Target, a VRR-NUC domain-containing protein from Bacillota: MNEKMIEARLRDGVKALGGVAYKWVSPGNAGVPDRVVALPGGAVHFIELKREGGKPTRMQKAQIARLRALGADCAVVYGLAGVESYLKIAREVVQHGISTARLPEILH
Starting binder, a nanobody: QVQLVESGGGLVQAGGSLRLSCAASGFTSDELYTYWYRQAPGKEREWVAAIDSIEGDTEYADSVKGRFTISRDNAKNTVYLQMNSLKPEDTAVYYCYVSSDGGYWGQGTQVTVSA

Computed backbone of the complex, before any changes:
């Protein structure tokens, strides 16, 4: 799958919820998640986008594990199906105004 | 003003075919990503197929691979979903979604596949 299609769906889906999905680059820190999503109400989610059949690199897994150990909401999102699953969760977070459940680590 | 008009839905017997159309107008960008989704009664909306307007890359959900073909006519700004070998499980409202500078949904078109 064209990764641009997955990225565009996430970006515009988050925008429709009133949020923003920024591409995240941390020079010198390989493997940080691809995106930081900020939602109305203050929730922040770190998102690693992968096409179907892709896998996080060893460095990406390490960064994701570190972020989750610190209590951050961080997920690996596979393909368009995974983005749809994420957007459903994001909509619930916006509607309830409280992030009460931890973001699942893996979304398909 | 952006408009998406879906058409081509209807009633068909299992094993039959339908072609859905999504005609787009009013977009200011040439880079469009078009997606088909469907929602069966009592179920969550699910992604079906996608195509980009520049490179023409296509992708399909596993449940429709080999049966559905997504295509684009750039001269008409229209995306098609050719649905072959239809099954009752394909019964749903089918939605066109276009992502560009923002995301836009069509109104949906009903597809009903009788046993």
């Amino acid at each position: 799958m064209n990764e641009k299609m997955i990225e565009a769906r996430l970006r515009d889906g988050v925008k429709a919820l009133g949020g923003v999905a920024y591409k995240w680059v941390s020079p010198g820190n390989a493997g940080v998640p691809d995106r930081v999503v900020a939602l109305p109400g203050g929730a922040v989610h770190f998102i690693e986008l992968k096409r179907e059949g892709g896998k996080p690199t060893r460095m990406q897994k390490a960064q994701i594990a570190r972020l989750r150990a610190l209590g951050a909401d961080c997920a690996v999102v596979y393909g368009l199906a995974g983005v749809e699953s994420y957007l459903k969760i994001a909509r619930e977070v916006v509607q309830h105004g409280i992030s009460t459940a931890r973001l699942p680590e893996i979304l398909h | 003003q952006v408009q998406l008009v879906e058409s081509g839905g209807g009633l068909v017997q299992a094993g039959g075919s339908l072609r859905l159309s999504c005609a787009a107008s009013g977009f200011t960008s040439d880079e469009l990503y078009t997606y088909w989704y469907r929602q069966a009664p009592g179920k969550e909306r699910e992604w079906v197929a996608a195509i980009d307007s520049i490179e023409g890359d296509t992708e399909y959900a596993d449940s429709v691979k080999g049966r559905f073909t997504i295509s684009r006519d750039n001269a008409k700004n229209t995306v098609y979903l050719q649905m072959n070998s239809l099954k009752p499980e394909d019964t749903a409202v089918y939605y066109c979604y276009v992502s560009s500078d923002g995301g836009y949904w069509g109104q949906g078109t009903q597809v009903t596949v009788s046993a």

The nanobody is numbered sequentially along the chain shown, not by an antibody scheme. Every structure and every verdict on binding below is computed; nothing here has been measured.

The starting design sits on a mostly helical face of the target. One stretch runs from Met1 and Asn2 through Lys4, Met5, Ala8, Arg9, Arg11 and Asp12 to Lys15; a second contributes Leu80, Glu84, Lys88 and Arg91. Greasy side chains therefore lie among charges of both signs. In the binder, CDR1 places Tyr33 and Tyr35 near Met5, CDR2 lies by the target's first residues, and CDR3 reaches Arg9, Asp12 and Lys15.

What happens if tyrosine 35 to arginine, in CDR1, is combined with tyrosine 97 to serine, in CDR3? The modelled interface deteriorates badly, and the starting design remains the incumbent. Its Tyr35 hydrogen-bonds to the backbone of target Met5 and rests on Arg9 and Leu80, while Tyr97 lies against Arg9. The mutant has no reliable predicted placement, so its new contacts cannot be read. A positive arginine near target Arg9 is a plausible part of the problem.

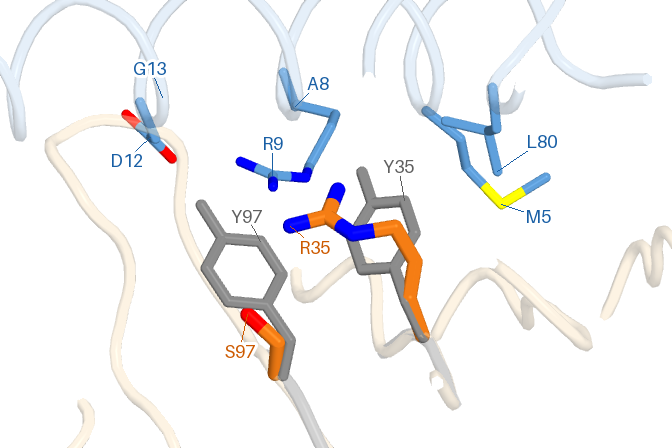
Tyrosine 35 to arginine and tyrosine 97 to serine, laid onto the earlier design's pose, with the old side chains gray, the new ones orange, and target residues including Met5, Arg9 and Leu80 blue. The close-ups each come from a single predicted structure, whose polar contacts are dashed; the description keeps to bonds found in a majority of the models.

Can CDR2 take glutamate 59 to aspartate while CDR3 takes serine 99 to glutamine? The mutant fares far worse in the computed ranking, so the incumbent stays. Glu59 touches target Met1 and bonds to its backbone; Ser99 bonds to the backbone of Ala8 and to Asp12. The model gives no trustworthy view of what replaces these contacts. Glutamine is still polar, so its larger size may be what position 99 resists, though the paired replacement leaves that open.

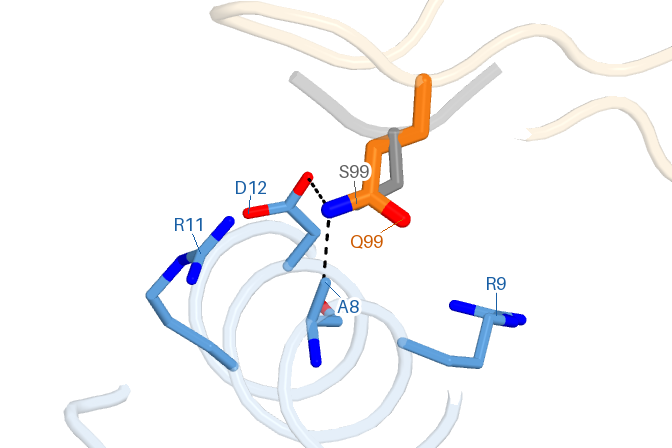
Serine 99 to glutamine, beside target residues Ala8, Arg9, Arg11 and Asp12.

Would CDR3 gain from tyrosine 97 to lysine together with serine 100 to tryptophan? Here too the predicted interface deteriorates sharply, and the incumbent is kept. Tyr97 lies on target Arg9, and Ser100 uses its backbone to bond to Arg11. The mutant's pose is too uncertain to show which contacts survive. Lysine would bring a second positive charge towards Arg9, which probably does not help.

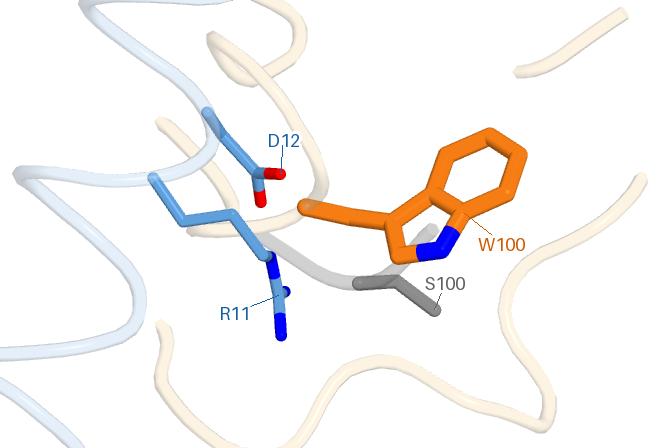
Serine 100 to tryptophan, laid onto the earlier design's pose, with target residues Arg11 and Asp12.

What if glutamate 59 becomes lysine and serine 99 becomes phenylalanine? The modelled interface is again much worse, leaving the incumbent in place. The first replacement reverses the charge of a CDR2 residue that holds Met1; the second puts a bulky, nonpolar ring where a small serine bonds to Ala8's backbone and Asp12. No dependable pose emerges. The bulk at 99 may be hard to fit, but neither replacement can be blamed alone.

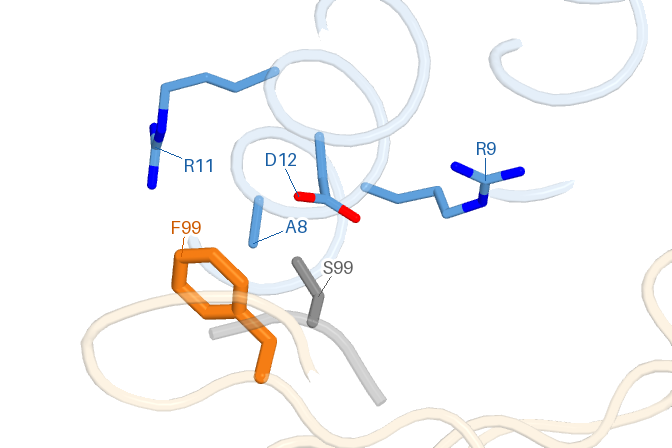
Serine 99 to phenylalanine, beside target residues Ala8, Arg9, Arg11 and Asp12.

Does a tyrosine do better at 99, if aspartate 101 to serine comes with it? No: the computed interface deteriorates, though less drastically, and the incumbent holds. This time the contacts are visible. Tyr99 lies against target Ala8 and Asp12 and bonds to Arg11, but Ser99's bonds to Ala8's backbone and Asp12 are gone. Ser101 cannot keep Asp101's salt bridge with Lys15. Tyr97 gains a bond to Asp12, while Gly102 loses its backbone bond there. The new contacts apparently do not repay the old ones.

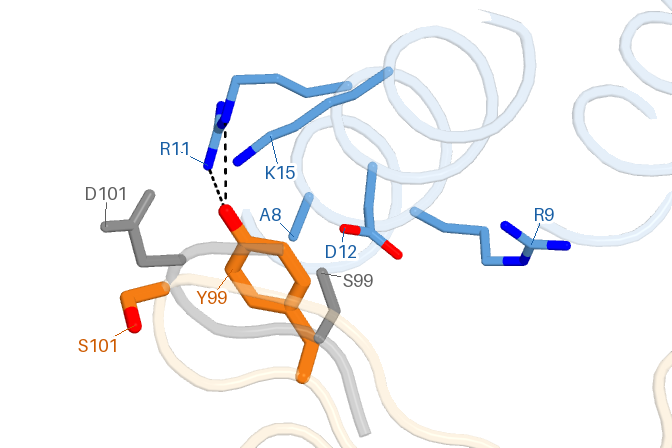
Serine 99 to tyrosine and aspartate 101 to serine, near target residues Ala8, Arg11, Asp12 and Lys15.

How does tyrosine at 99 fare alongside tyrosine 35 to arginine? The prediction turns far worse, and the incumbent survives. At stake are Tyr35's contacts with target Met5, Arg9 and Leu80 and Ser99's bonds to Ala8 and Asp12. The model does not place this mutant reliably. Arginine's charge near Arg9 is again a likely burden, but the pair cannot be separated.

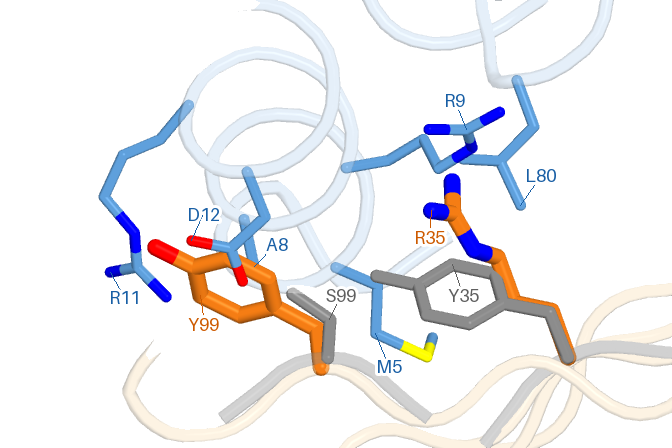
Tyrosine 35 to arginine and serine 99 to tyrosine, laid onto the earlier design's pose, with target residues including Met5, Arg9, Asp12 and Leu80.

Suppose both changes fall in CDR2: isoleucine 54 to lysine and glutamate 59 to leucine. What then? The modelled interface improves, and this mutant becomes the incumbent. Leu59 gives up Glu59's contacts with Met1 and settles against target Asn2, Met5 and Leu80. Lys54 makes no lasting contact, as Ile54 made none. Nearby, Glu55 gains a salt bridge with Lys4, while Asp52 and Asp57 lose their contacts with Asn2. Leucine's nonpolar side chain plausibly suits Met5 and Leu80, although the two replacements were never tested apart.

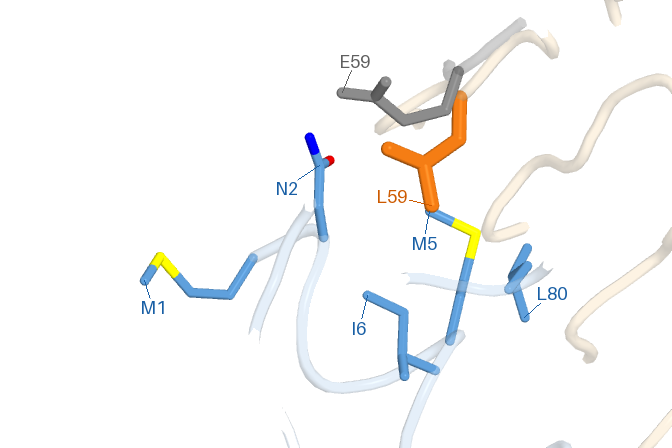
Glutamate 59 to leucine, with target residues Met1, Asn2, Met5, Ile6 and Leu80.

With that new incumbent, can tyrosine 35 to leucine bring more grease to CDR1? The predicted interface deteriorates, so the replacement is not carried forward. Leu35 still touches target Leu80 but loses contact with Met5 and Arg9, along with the bond to Met5's backbone. The salt bridges from Glu55 to Lys4 and from Asp101 to Lys15 disappear too. Leucine has no hydroxyl to make the lost bond, a likely part of the cost.

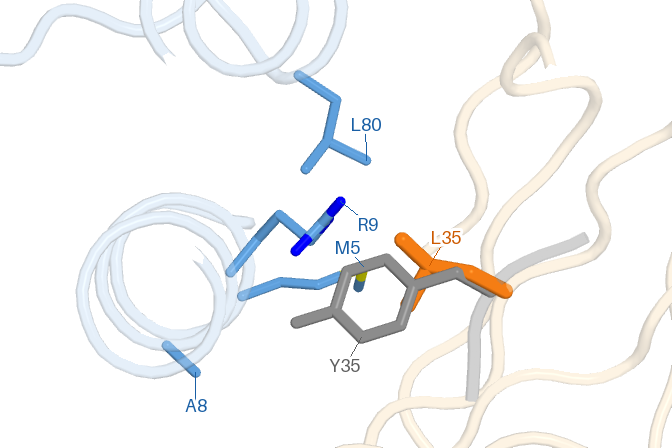
Tyrosine 35 to leucine, beside target residues Met5, Ala8, Arg9 and Leu80.

What does a single methyl group do in CDR3, with glycine 103 to alanine? The computed interface is essentially unchanged, and the incumbent stays. Gly103 only grazes target Asp12, whereas Ala103 rests against it. Ser99 gains contact with Asp12 and a bond to Ala8's backbone, but Asp101 comes near the like-charged Asp12 and Ser100 loses its backbone bond to Arg11. These gains and losses may roughly cancel.

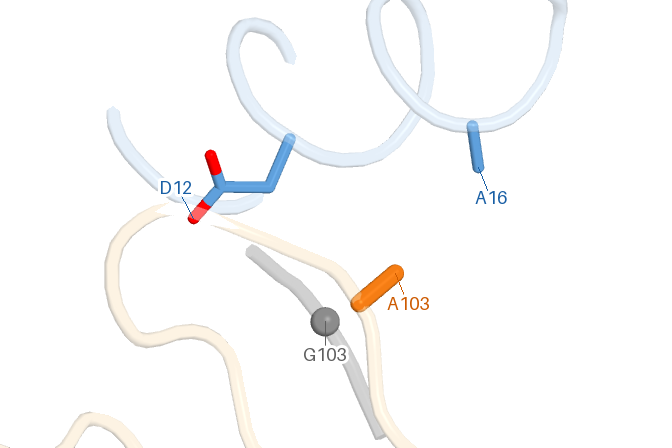
Glycine 103 to alanine, near target residues Asp12 and Ala16.

Will CDR3 accept tyrosine 97 to asparagine plus glycine 102 to aspartate? The model says the interface becomes far worse, and the incumbent remains. Asn97 loses the contact with target Arg9, and Asp102 no longer makes Gly102's backbone bond to Asp12. Trp47 gains Ala81 and Glu84, but Glu44's contact with Lys88, Glu55's salt bridge with Lys4 and Ser99's bond to Asp12 are lost. Losing an aromatic ring beside Arg9 probably contributes.

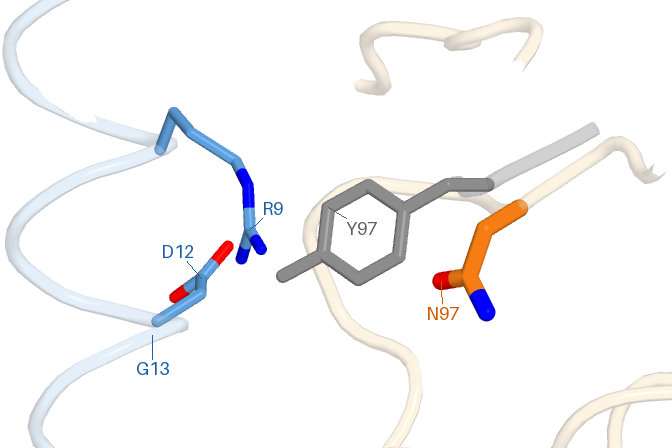
Tyrosine 97 to asparagine, with target residues Arg9, Asp12 and Gly13.

What about tyrosine 33 to histidine in CDR1, joined by serine 99 to tyrosine in CDR3? The forecast worsens greatly, and the incumbent is retained. Tyr33 lies over target Lys4, Met5 and Ala8, and Ser99 bonds to Asp12. The mutant's placement is too doubtful to compare new contacts. A large residue at 99 may again be difficult to seat, but histidine's share is unknown.

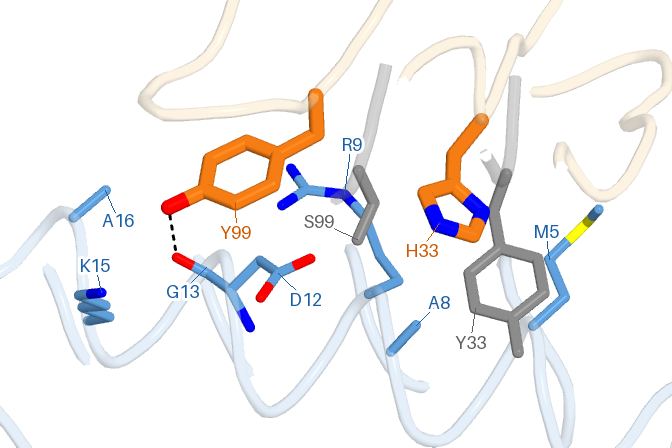
Serine 99 to tyrosine and tyrosine 33 to histidine, with target residues including Met5, Ala8, Asp12 and Lys15.

Does CDR2 need the side chain of Asp52, or will aspartate 52 to glycine do? The modelled interface hardly changes, so the incumbent is kept. Contact with target Met5 shrinks to almost nothing, and the salt bridges from Glu55 to Lys4 and Asp101 to Lys15 vanish. In exchange, Tyr97 now touches and bonds to Asp12. That gain may offset the losses.

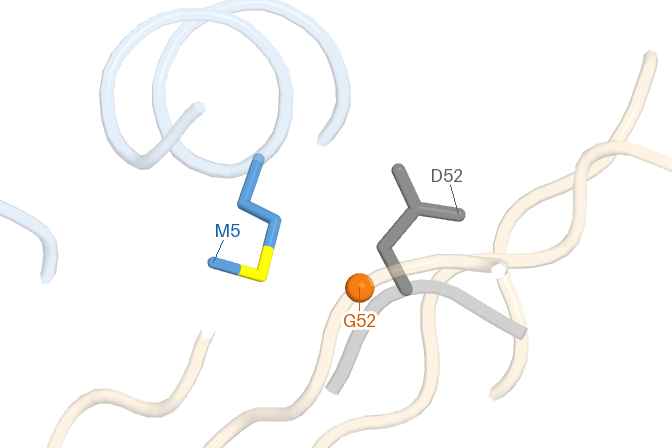
Aspartate 52 to glycine, beside target residue Met5.

Can a larger aromatic ring replace Tyr35, through tyrosine 35 to tryptophan alone? The predicted interface deteriorates severely, and the incumbent stands. Trp35 still lies against target Met5, Arg9 and Leu80, yet the bond to Met5's backbone is gone, as is Ser100's backbone bond to Arg11. Surface contact is evidently not enough; the missing hydroxyl and the extra size are both plausible causes.

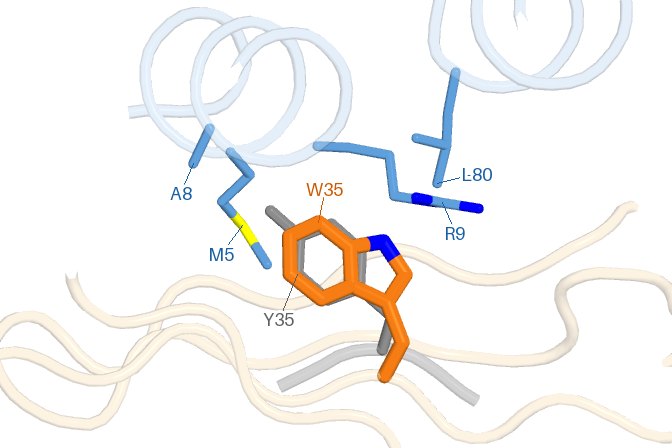
Tyrosine 35 to tryptophan, with target residues Met5, Ala8, Arg9 and Leu80.

And if tyrosine 35 to tryptophan comes with aspartate 101 to alanine? The outcome is again far worse by prediction, with no change of incumbent. Trp35 keeps its three neighbours but not the bond to Met5's backbone. Ala101 loses the salt bridge with target Lys15, and Glu55 loses the one with Lys4, while Tyr97 gains contact and a bond with Asp12. Since tryptophan 35 alone is also far worse, it probably accounts for much of the damage.

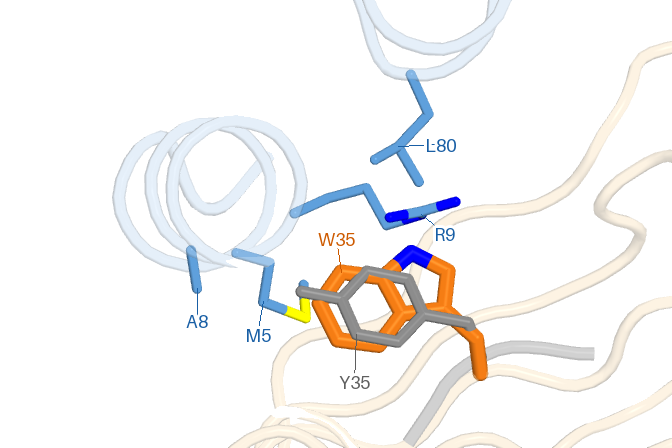
Tyrosine 35 to tryptophan, seen with target residues Met5, Ala8, Arg9 and Leu80.

How much does the charge at 101 matter by itself, in aspartate 101 to serine? Very little in the model: the interface comes out about level, and the incumbent is unchanged. Ser101 merely brushes target Lys15, so the salt bridge is gone, and Arg45 comes close to the like-charged Arg91. The contacts alone would suggest a loss; they do not explain why none is predicted.

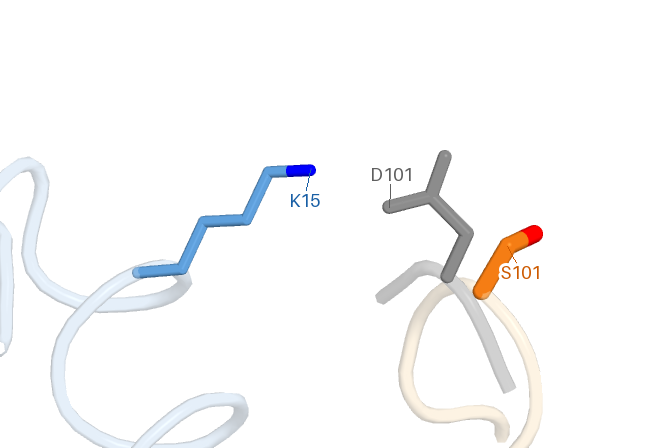
Aspartate 101 to serine, beside target residue Lys15.

What remains if Tyr97 is cut back, in tyrosine 97 to alanine alone? A weaker modelled interface, so the incumbent keeps its place. Ala97 makes no lasting contact with target Arg9. Trp47 gains Ala81 and Glu84, but Tyr35 loses Met5, Glu44 loses Lys88, and Ser99 loses its bond to Asp12. With only one replacement here, the loss traces to position 97, most likely to the missing ring.

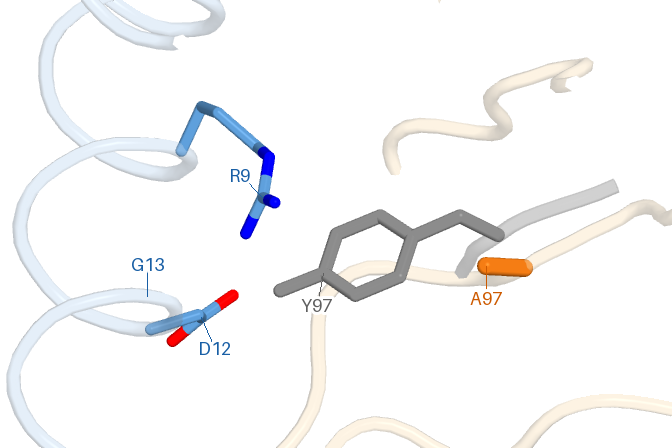
Tyrosine 97 to alanine, with target residues Arg9, Asp12 and Gly13.

Could tyrosine 33 to phenylalanine work together with glycine 103 to alanine? The computed interface improves, and the double mutant becomes the incumbent. Phe33 keeps all of Tyr33's contacts with target Lys4, Met5 and Ala8, and Ala103 rests on Asp12. Tyr97 now touches and bonds to Asp12, and Trp47 meets Glu84, while Ser100's backbone bond to Arg11 and Asp101's salt bridge with Lys15 are lost. Alanine 103 alone made little difference, so phenylalanine, or the combination, probably matters. A nonpolar ring plausibly suits Met5 and Ala8.

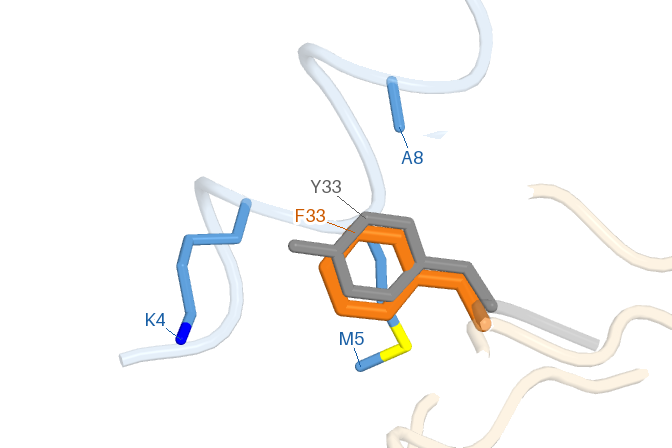
Tyrosine 33 to phenylalanine, near target residues Lys4, Met5 and Ala8.

Now take this incumbent and change threonine 58 to serine in CDR2 and tyrosine 97 to leucine in CDR3. Does it hold up? No, the predicted interface deteriorates, and the pair is dropped. Leu97 stays on target Arg9 but loses both contact and bond with Asp12. Ser58 has only a marginal touch on Met5, much as Thr58 did. Tyr35 gains a bond to Arg9's backbone and Arg45 a salt bridge with Glu84, yet Trp47 loses Glu84, Leu59 loses Leu80 and Ala103 loses Asp12. Leucine's inability to hydrogen-bond through its side chain is a likely factor.

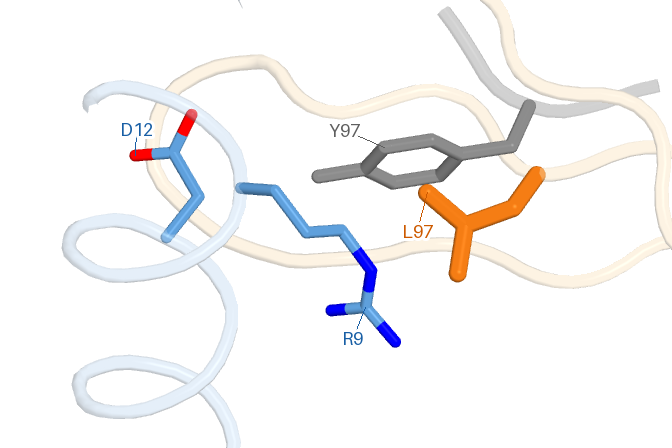
Tyrosine 97 to leucine, beside target residues Arg9 and Asp12.

Finally, is there room in CDR2 for alanine 50 to leucine? The modelled interface improves, and the mutant becomes the incumbent. Ala50 only skims target Met5 and Leu80; Leu50 sits firmly against Met5. The whole pose shifts, and Tyr35 trades its contacts with Met5 and Leu80 for Asp12, bonding to Asp12 and to Ala8's backbone. Greater nonpolar contact with Met5 may help, though the shift means that it cannot be the only change that counts.

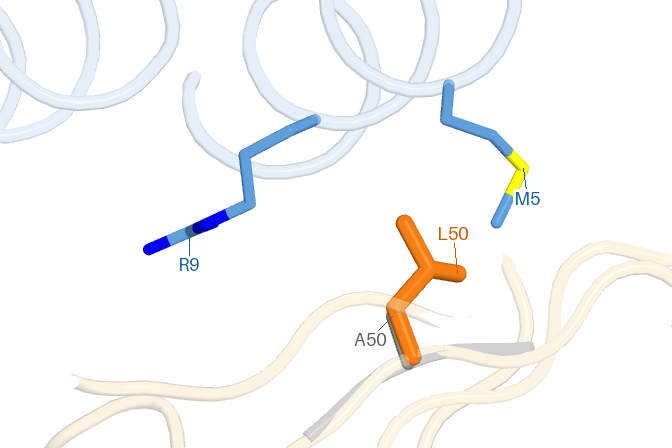
Alanine 50 to leucine, with the old binder laid onto the new pose and target residues Met5 and Arg9.

This last incumbent is the best design overall, and its predicted interface is far better than the starting one.

Final binder: QVQLVESGGGLVQAGGSLRLSCAASGFTSDELFTYWYRQAPGKEREWVALIDSKEGDTLYADSVKGRFTISRDNAKNTVYLQMNSLKPEDTAVYYCYVSSDGAYWGQGTQVTVSA

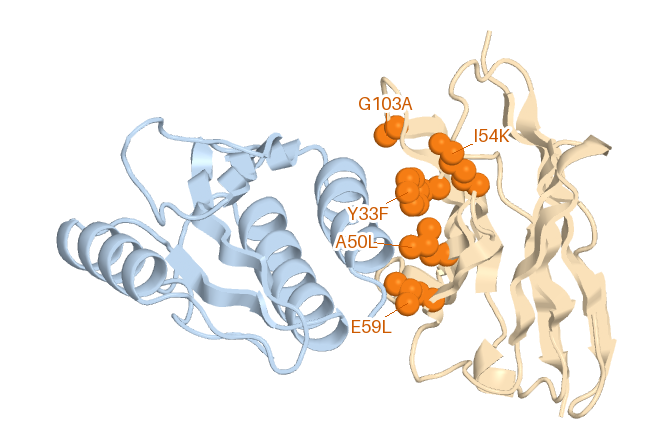
The whole final complex, with the target pale blue, the binder pale orange, and the side chains that differ from the start shown as orange spheres.

What do the predictions favor against this target? First, nonpolar side chains around target Met5. In the final model Phe33, Leu50 and Leu59 all touch it, and Leu59 also reaches Leu80. Only leucine 50 was shown to help by itself; the other two arrived in pairs.

Second, tyrosines at 35 and 97, which combine a ring with a hydrogen-bonding group. Arginine, leucine and tryptophan all fare worse at 35, the last two even as single replacements. At 97, alanine alone is worse, and every pair containing serine, lysine, asparagine or leucine also loses. The final Tyr35 bonds to Asp12 and Ala8's backbone, and Tyr97 to the backbones of Asp12 and Ala16.

Third, a small polar residue at 99. Serine bonds to Asp12 and Lys15 in the final model, while glutamine, phenylalanine and tyrosine appear only in losing pairs; bulk there looks risky, not proven harmful.

Acidic CDR2 residues suit Lys4, which forms salt bridges with Asp52 and Glu55 in the final model, as it does with Glu31 in CDR1. Yet glycine 52 was neutral before the pose shifted, so that side chain may not be essential. Position 101 is also tolerant: serine alone costs nothing noticeable. Alanine 103 is acceptable, and now touches Lys15.

The main things to avoid are added positive charge beside Arg9, loss of the tyrosines at 35 and 97, and large side chains at 99. A salt bridge in the model is no guarantee of a better prediction.